Researcher: How does a small helical binder grip a surface crowded with acids and amides, groups that water already solvates well? That is the problem at this site on a DMP19 family protein from Apibacter.

The target sequence is: MESIIDRYYNLSVQGSKEDWFSGEISIKWYEYIFELSLKLRITYLVTILHNQVFNGGFDQYFINGYGQFSLLTIRALLDIEAYEKAFIVQKAYDSVNEDKLDDQFFRNKLLKKQIKGLFDDDKLIDELDLLSDEYYETENKVKILDLLTKYLKK

The starting minibinder, 64 residues long, is: MSKSERKKLRESKIEVHEILDKIERIITRRFSSGKFTPEEEKRILRVFYSLQREVHELFRILKR

Structure prediction before any mutation:
């Protein structure tokens, strides 16, 4: 009835709380995802990346705060052998984290809407749109959700 | 497009992304209630993601 991805995804969000998303996004959201078991964490990160980027681009992914998971998501993509997508996410993260902040400080700035070129002007948007187009092209070659399914059935 | 119009478009885009993200969380929370069949849930998500793609494309066109 449910796909294996749906089952793992539903379990991955079972402990989430809506007050984490009211106003300024809570650090508890990152902590919760970080502490998930490996299959649950990978399922959440890959599913969220795909839904945000494929439907709204990398600017949606970062603006909505999901970009706080960028480094975890790159590792998840490598684990499911989505190598091209991992490279694309790395480029997007490097562009948005131009100042090369340690990730914890980057996440904090992102959640406070303080990343220059993303919230205060359009400097990053053209590059993020190009990376979104690269992401779309990789889906024509290999579907990321097929890679995730294969990983989960191991 | 003027700097003032570009700023207004950017601010509107940020607000729309936030609203759409909130709606998505409401949708998925409603699925947890069990009131929809799996087929209905897939249809709702398909409609919602189609909306997101159209909004994304609209902002890409307008920023030029």
């Amino acid at each position: 009835m449910e796909s294996i991805i749906d089952r793992y995804y539903n379990l991955s969000v079972q402990g989430s709380k809506e007050d984490w998303f009211s106003g300024e996004i809570s650090i508890k959201w990152y902590e919760y995802i970080f502490e998930l078991s490996l299959k649950l964490r990978i399922t959440y990160l890959v599913t969220i990346l795909h839904n945000q980027v494929f439907n709204g681009g990398f600017d949606q992914y970062f603006i909505n705060g999901y970009g706080q998971f960028s480094l975890l998501t790159i590792r998840a993509l490598l684990d499911i052998e989505a190598y091209e997508k991992a490279f694309i996410v790395q480029k997007a993260y490097d562009s948005v984290n131009e100042d090369k902040l340690d990730d914890q400080f980057f996440r904090n700035k992102l959640l406070k809407k303080q990343i220059k070129g993303l919230f205060d002007d359009d400097k990053l948007i053209d590059e993020l749109d190009l990376l979104s187009d690269e992401y779309y092209e990789t889906e024509n070659k290999v579907k990321i959700l097929d890679l995730l399914t294969k990983y989960l059935k191991k | 497009m003027s700097k003032s119009e570009r700023k207004k478009l950017r601010e509107s885009k940020i607000e729309v992304h936030e609203i759409l993200d909130k709606i998505e969380r409401i949708i998925t929370r409603r699925f947890s209630s069990g009131k929809f069949t799996p087929e209905e849930e897939k249809r709702i998500l398909r409609v919602f993601y189609s909306l997101q793609r159209e909004v994304h494309e609209l902002f890409r066109i307008l920023k030029r």

Modeller: Every structure here is computed, and every effect rests on a model's assessment of the interface rather than on measurement. The binder meets the target with two helices. Each variant is compared with the reference, the best design so far.

Researcher: On the binder's first helix, D21 lies against target N64 and Y66, hydrogen-bonding to the latter. Does D21→N render the binder less effective?

Modeller: Yes, it is predicted to be less effective. Asparagine keeps the same contacts, so they don't explain the loss; perhaps the negative charge matters.

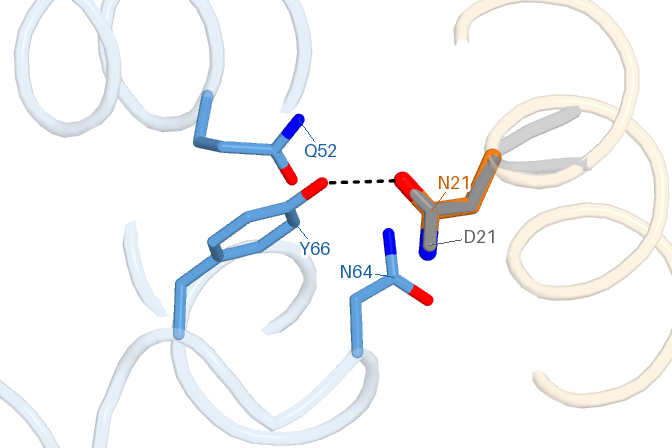
D21→N beside target Q52, N64 and Y66, with the old side chain gray, the new one orange and target residues blue. These views use one predicted model apiece and draw its polar contacts as dashes; the text counts only contacts that most of the models share.

Researcher: On the second helix, Y49 rests against target N51 and N55 and hydrogen-bonds to N51. How would you describe the impact of Y49→F?

Modeller: Negligible, by the prediction, so tyrosine stays. Phenylalanine loses the hydrogen bond but still meets both asparagines, suggesting that the hydroxyl is dispensable.

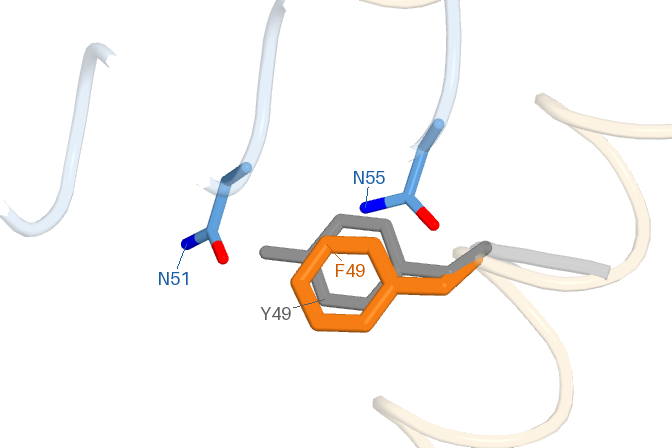
Y49→F with target N51 and N55.

Researcher: Binder Q52, on the same helix, leans on target N55. How would Q52→S change the interaction?

Modeller: It is expected to weaken it. Serine only grazes target N55 and Q60, and is probably too short to fill the space.

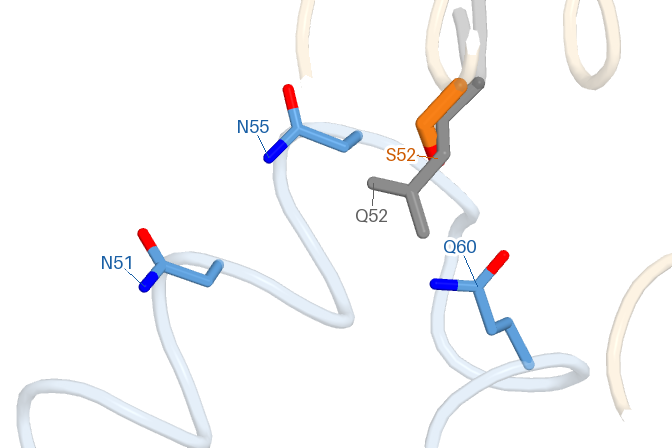
Q52→S near target N51, N55 and Q60.

Researcher: R25, on the first helix, forms a salt bridge with target E18 and lies against target F21. Is R25→E predicted to bind more strongly?

Modeller: No, it appears to bind far more weakly. The model finds no reliable placement for the binder, leaving no contacts to interpret. Plausibly, attraction to target E18 turns into repulsion.

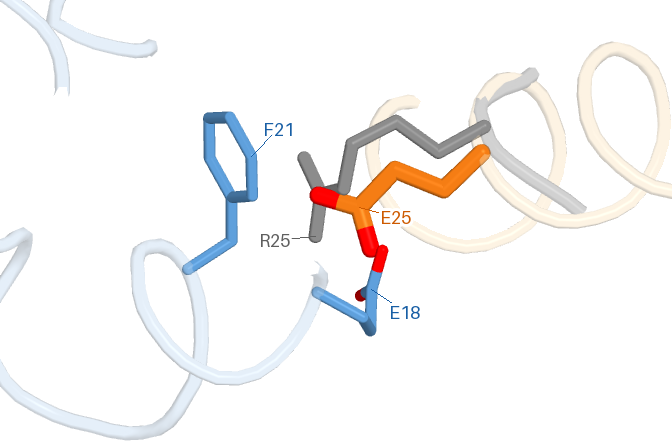
R25→E laid onto the reference's pose, beside target E18 and F21.

Researcher: K63, ending the second helix, touches target I125 and pairs with target D126 and D129. So if I introduce K63→I, does binding go down?

Modeller: Yes, predicted binding drops. Isoleucine gives up those contacts and merely brushes target D122. This acidic patch seems to suit a long, positive side chain.

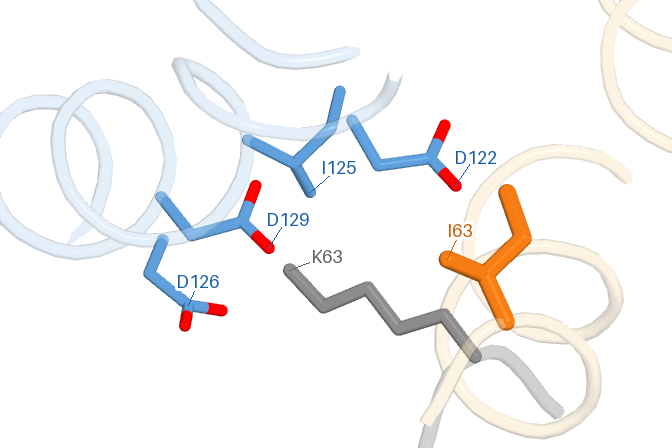
K63→I with target D122, I125, D126 and D129.

Researcher: H56, also on the second helix, sits on target G56, hydrogen-bonding to its backbone and to target Y136. Does H56→R make a better or a worse binder?

Modeller: Neither; it stays comparable in the model, and histidine is retained. Arginine contacts target G56 and G57 and forms salt bridges with target D129 and D133, which may just offset the lost hydrogen bonds.

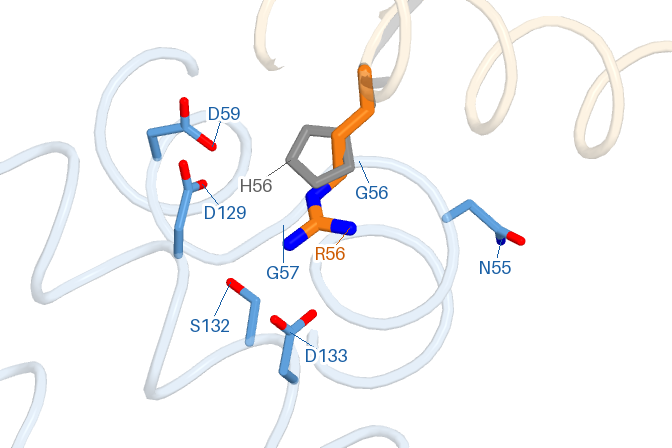
H56→R among target G56, G57, D129 and D133.

Researcher: E24, on the first helix, hydrogen-bonds to the target's Q52. Does E24→Y render the binder less effective?

Modeller: No, it is predicted to be about equally effective, so the reference stands. Tyrosine hydrogen-bonds to target N51 instead, apparently an even trade between amide partners.

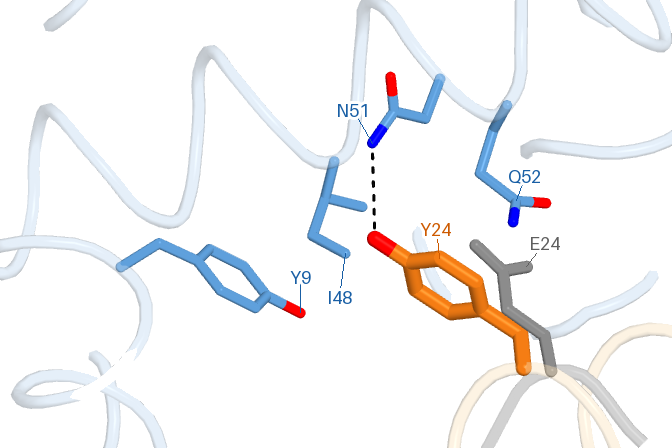
E24→Y near target Y9, I48, N51 and Q52.

Researcher: R10, early in the first helix, meets a target loop. It hydrogen-bonds to that loop's backbone at F119 and D120, lies along D120 and D121, and pairs with D122. What is the impact of R10→P?

Modeller: Strongly negative, the model predicts, with no trustworthy bound arrangement. Proline lacks arginine's charge and hydrogen-bond donors, and it can also distort a helix. This edit cannot separate those possible causes.

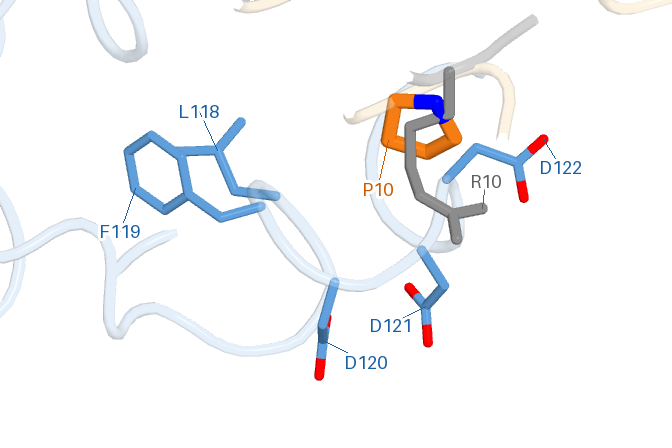
R10→P beside target F119, D120, D121 and D122.

Researcher: Back at binder D21, with its hydrogen bond to target Y66 and contact with target N64, how would D21→S change the interaction?

Modeller: It is expected to weaken it greatly. No dependable complex emerges. Serine is both neutral and shorter, so it may lose reach as well as charge.

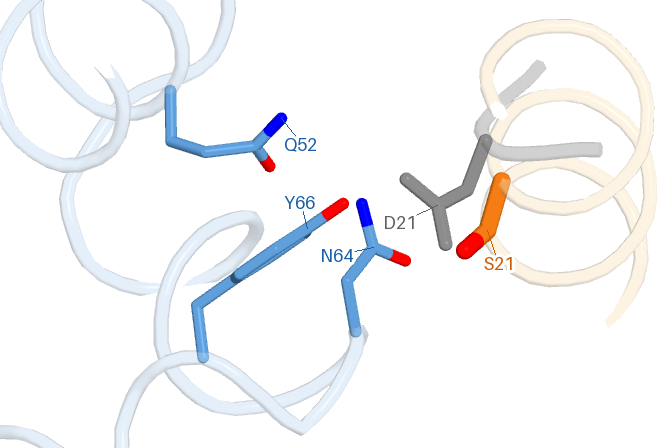
D21→S with target Q52, N64 and Y66.

Researcher: Is D21→E, replacing that same aspartate against target N64 and Y66, predicted to bind more strongly?

Modeller: No, far more weakly, and again the binder's placement is uncertain. Glutamate keeps the charge but adds a methylene. Since similarly sized asparagine costs less than serine or glutamate, I infer that fit matters most here, with charge contributing.

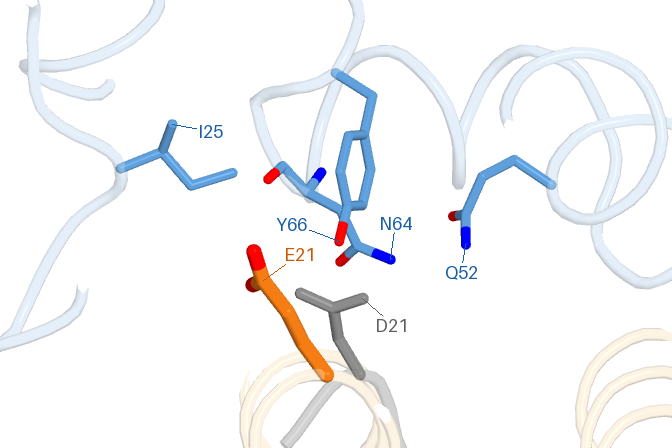
D21→E with target I25, Q52, N64 and Y66.

Researcher: T28, on the first helix, has no consistent contact with the target. If I introduce T28→Y, does binding go down?

Modeller: No, computed binding holds steady, and threonine stays. The ring reaches target Y9, but an added contact apparently need not bring a net gain.

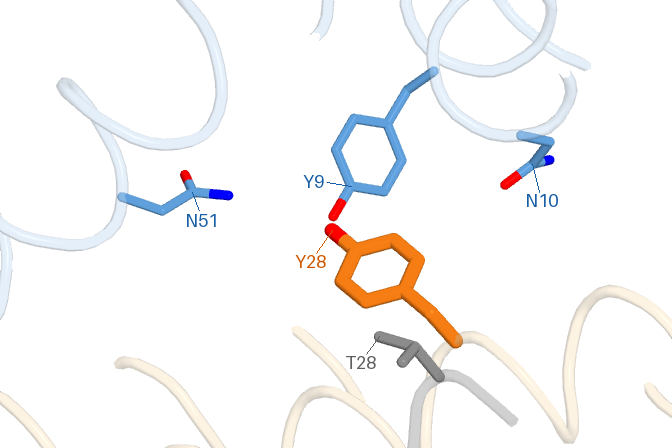
T28→Y near target Y9, N10 and N51.

Researcher: Binder R25 again pairs with target E18 and touches target F21. Does R25→H make a better or a worse binder?

Modeller: A worse binder, as modelled. Histidine still meets target F21, but the salt bridge disappears, probably because histidine is shorter and mostly neutral.

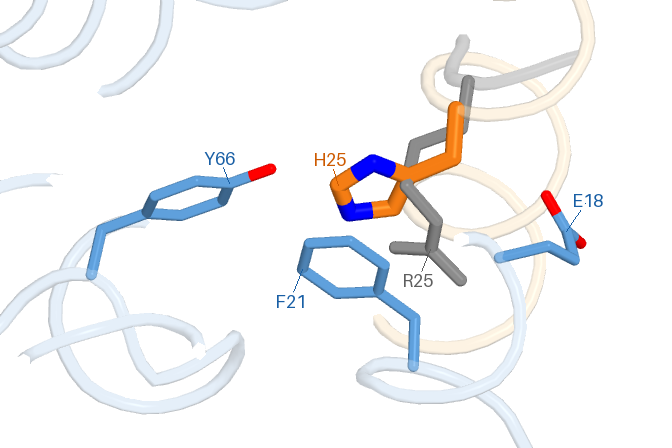
R25→H beside target E18, F21 and Y66.

Researcher: H17, midway along the first helix, touches target Q60 and I63 and hydrogen-bonds to Q60. Does H17→Y render the binder less effective?

Modeller: No, it is predicted to be more effective, and this variant becomes the reference. Tyrosine spreads across target D59, Q60 and I63, and a backbone-mediated hydrogen bond with target N64 replaces the one to Q60. The larger ring likely covers this helical surface more fully.

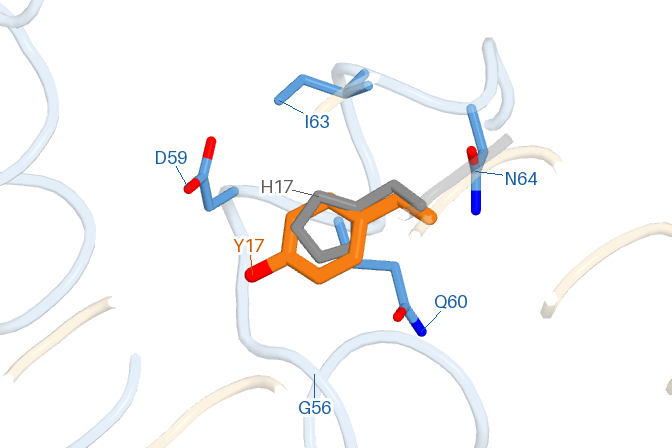
H17→Y among target D59, Q60, I63 and N64.

Researcher: Binder Y49 lies against target N51 and N55, with a hydrogen bond to N51. How would you describe the impact of Y49→K?

Modeller: Negative, by the prediction. Lysine keeps target N55 but loses N51 altogether. Since phenylalanine is tolerated in the earlier reference, a flat ring against these amides is probably what counts.

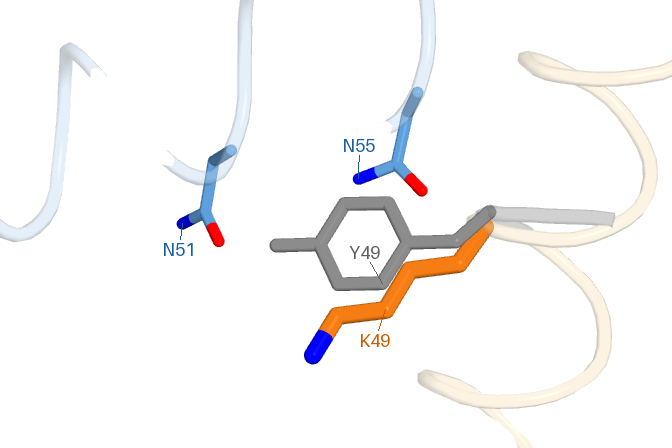
Y49→K with target N51 and N55.

Researcher: S32, late in the first helix, makes no lasting contact with the target. How would S32→L change the interaction?

Modeller: It is expected to strengthen it, so L32 joins Y17 in the reference. Leucine settles against target N10 and Q14. Elsewhere, binder R6 gains contact with target D122, and binder E24 picks up a hydrogen bond to target Q52. Added buried surface may explain the gain, though leucine's preference for helices could also help.

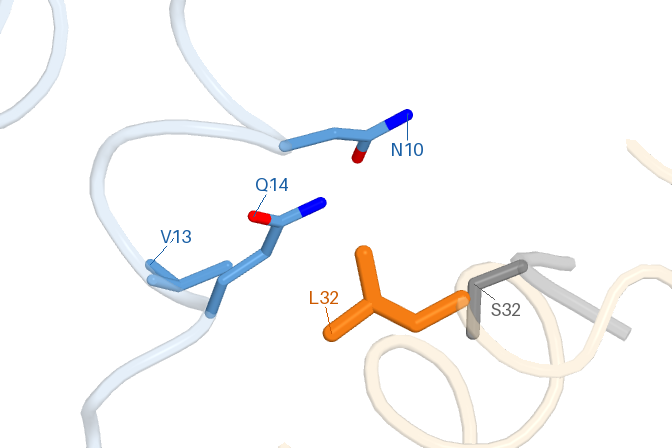
S32→L beside target N10, V13 and Q14.

Researcher: In this reference, binder R25 still engages target E18 and F21. Is R25→N predicted to bind more strongly?

Modeller: No, it appears to bind more weakly. Asparagine only skims target F21 and Y66, the salt bridge is gone, and binder R6 loses its contact with target D122. All the replacements at position 25 point to a need for reach and positive charge.

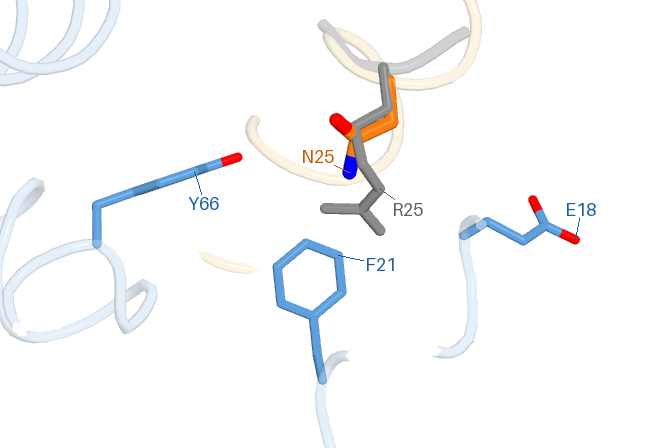
R25→N near target E18, F21 and Y66.

Researcher: Binder Q52 rests on target N55. So if I introduce Q52→M, does binding go down?

Modeller: No, predicted binding goes up, and the edit is kept. Methionine holds on to target N55 and adds G56 and Q60. Given serine's loss here, a long, flexible side chain seems useful, and a nonpolar one may be cheaper to bury than an amide.

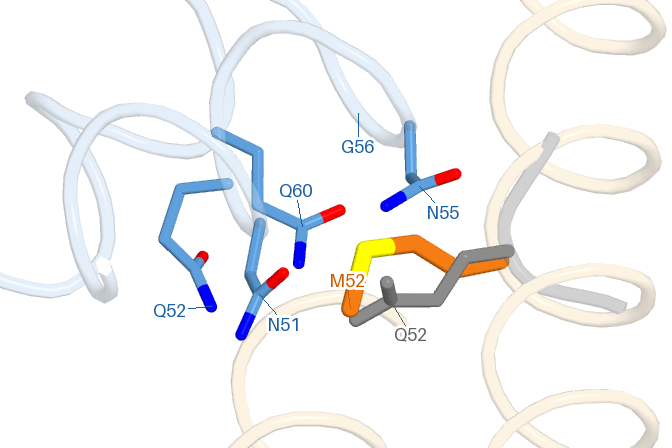
Binder Q52→M among target N55, G56 and Q60.

Researcher: Which design comes out best overall?

Modeller: The one carrying H17→Y, S32→L and Q52→M. It is predicted to bind far better than the starting design, and its interface is modelled with confidence.

Its sequence is: MSKSERKKLRESKIEVYEILDKIERIITRRFLSGKFTPEEEKRILRVFYSLMREVHELFRILKR

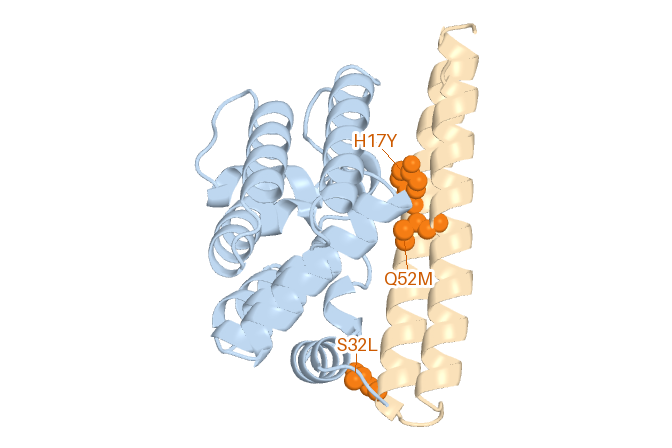
The whole final complex, with the target pale blue, the binder pale orange and the side chains that differ from the start as orange spheres.

Researcher: What does this target want from a binder, then?

Modeller: The predictions favor keeping the binder's charged anchors: R10 at the target's acidic loop, R25 at target E18 and F21, and K63 at target D126 and D129. Binder position 21 favors aspartate specifically, against target N64 and Y66. Other binder residues, including K13, E18 and R60, form salt bridges whose worth is untested.

Around those anchors, the predictions favor side chains that cover more of this polar surface: tyrosine at binder position 17, leucine at 32, methionine at 52 and an aromatic ring at 49. Binder positions 24, 28 and 56 accept the larger residues tried, without benefit. The things to avoid are neutralizing or reversing an anchor's charge, changing the side chain's length at 21, shortening it at 52, trading the ring at 49 for lysine, and putting proline at 10.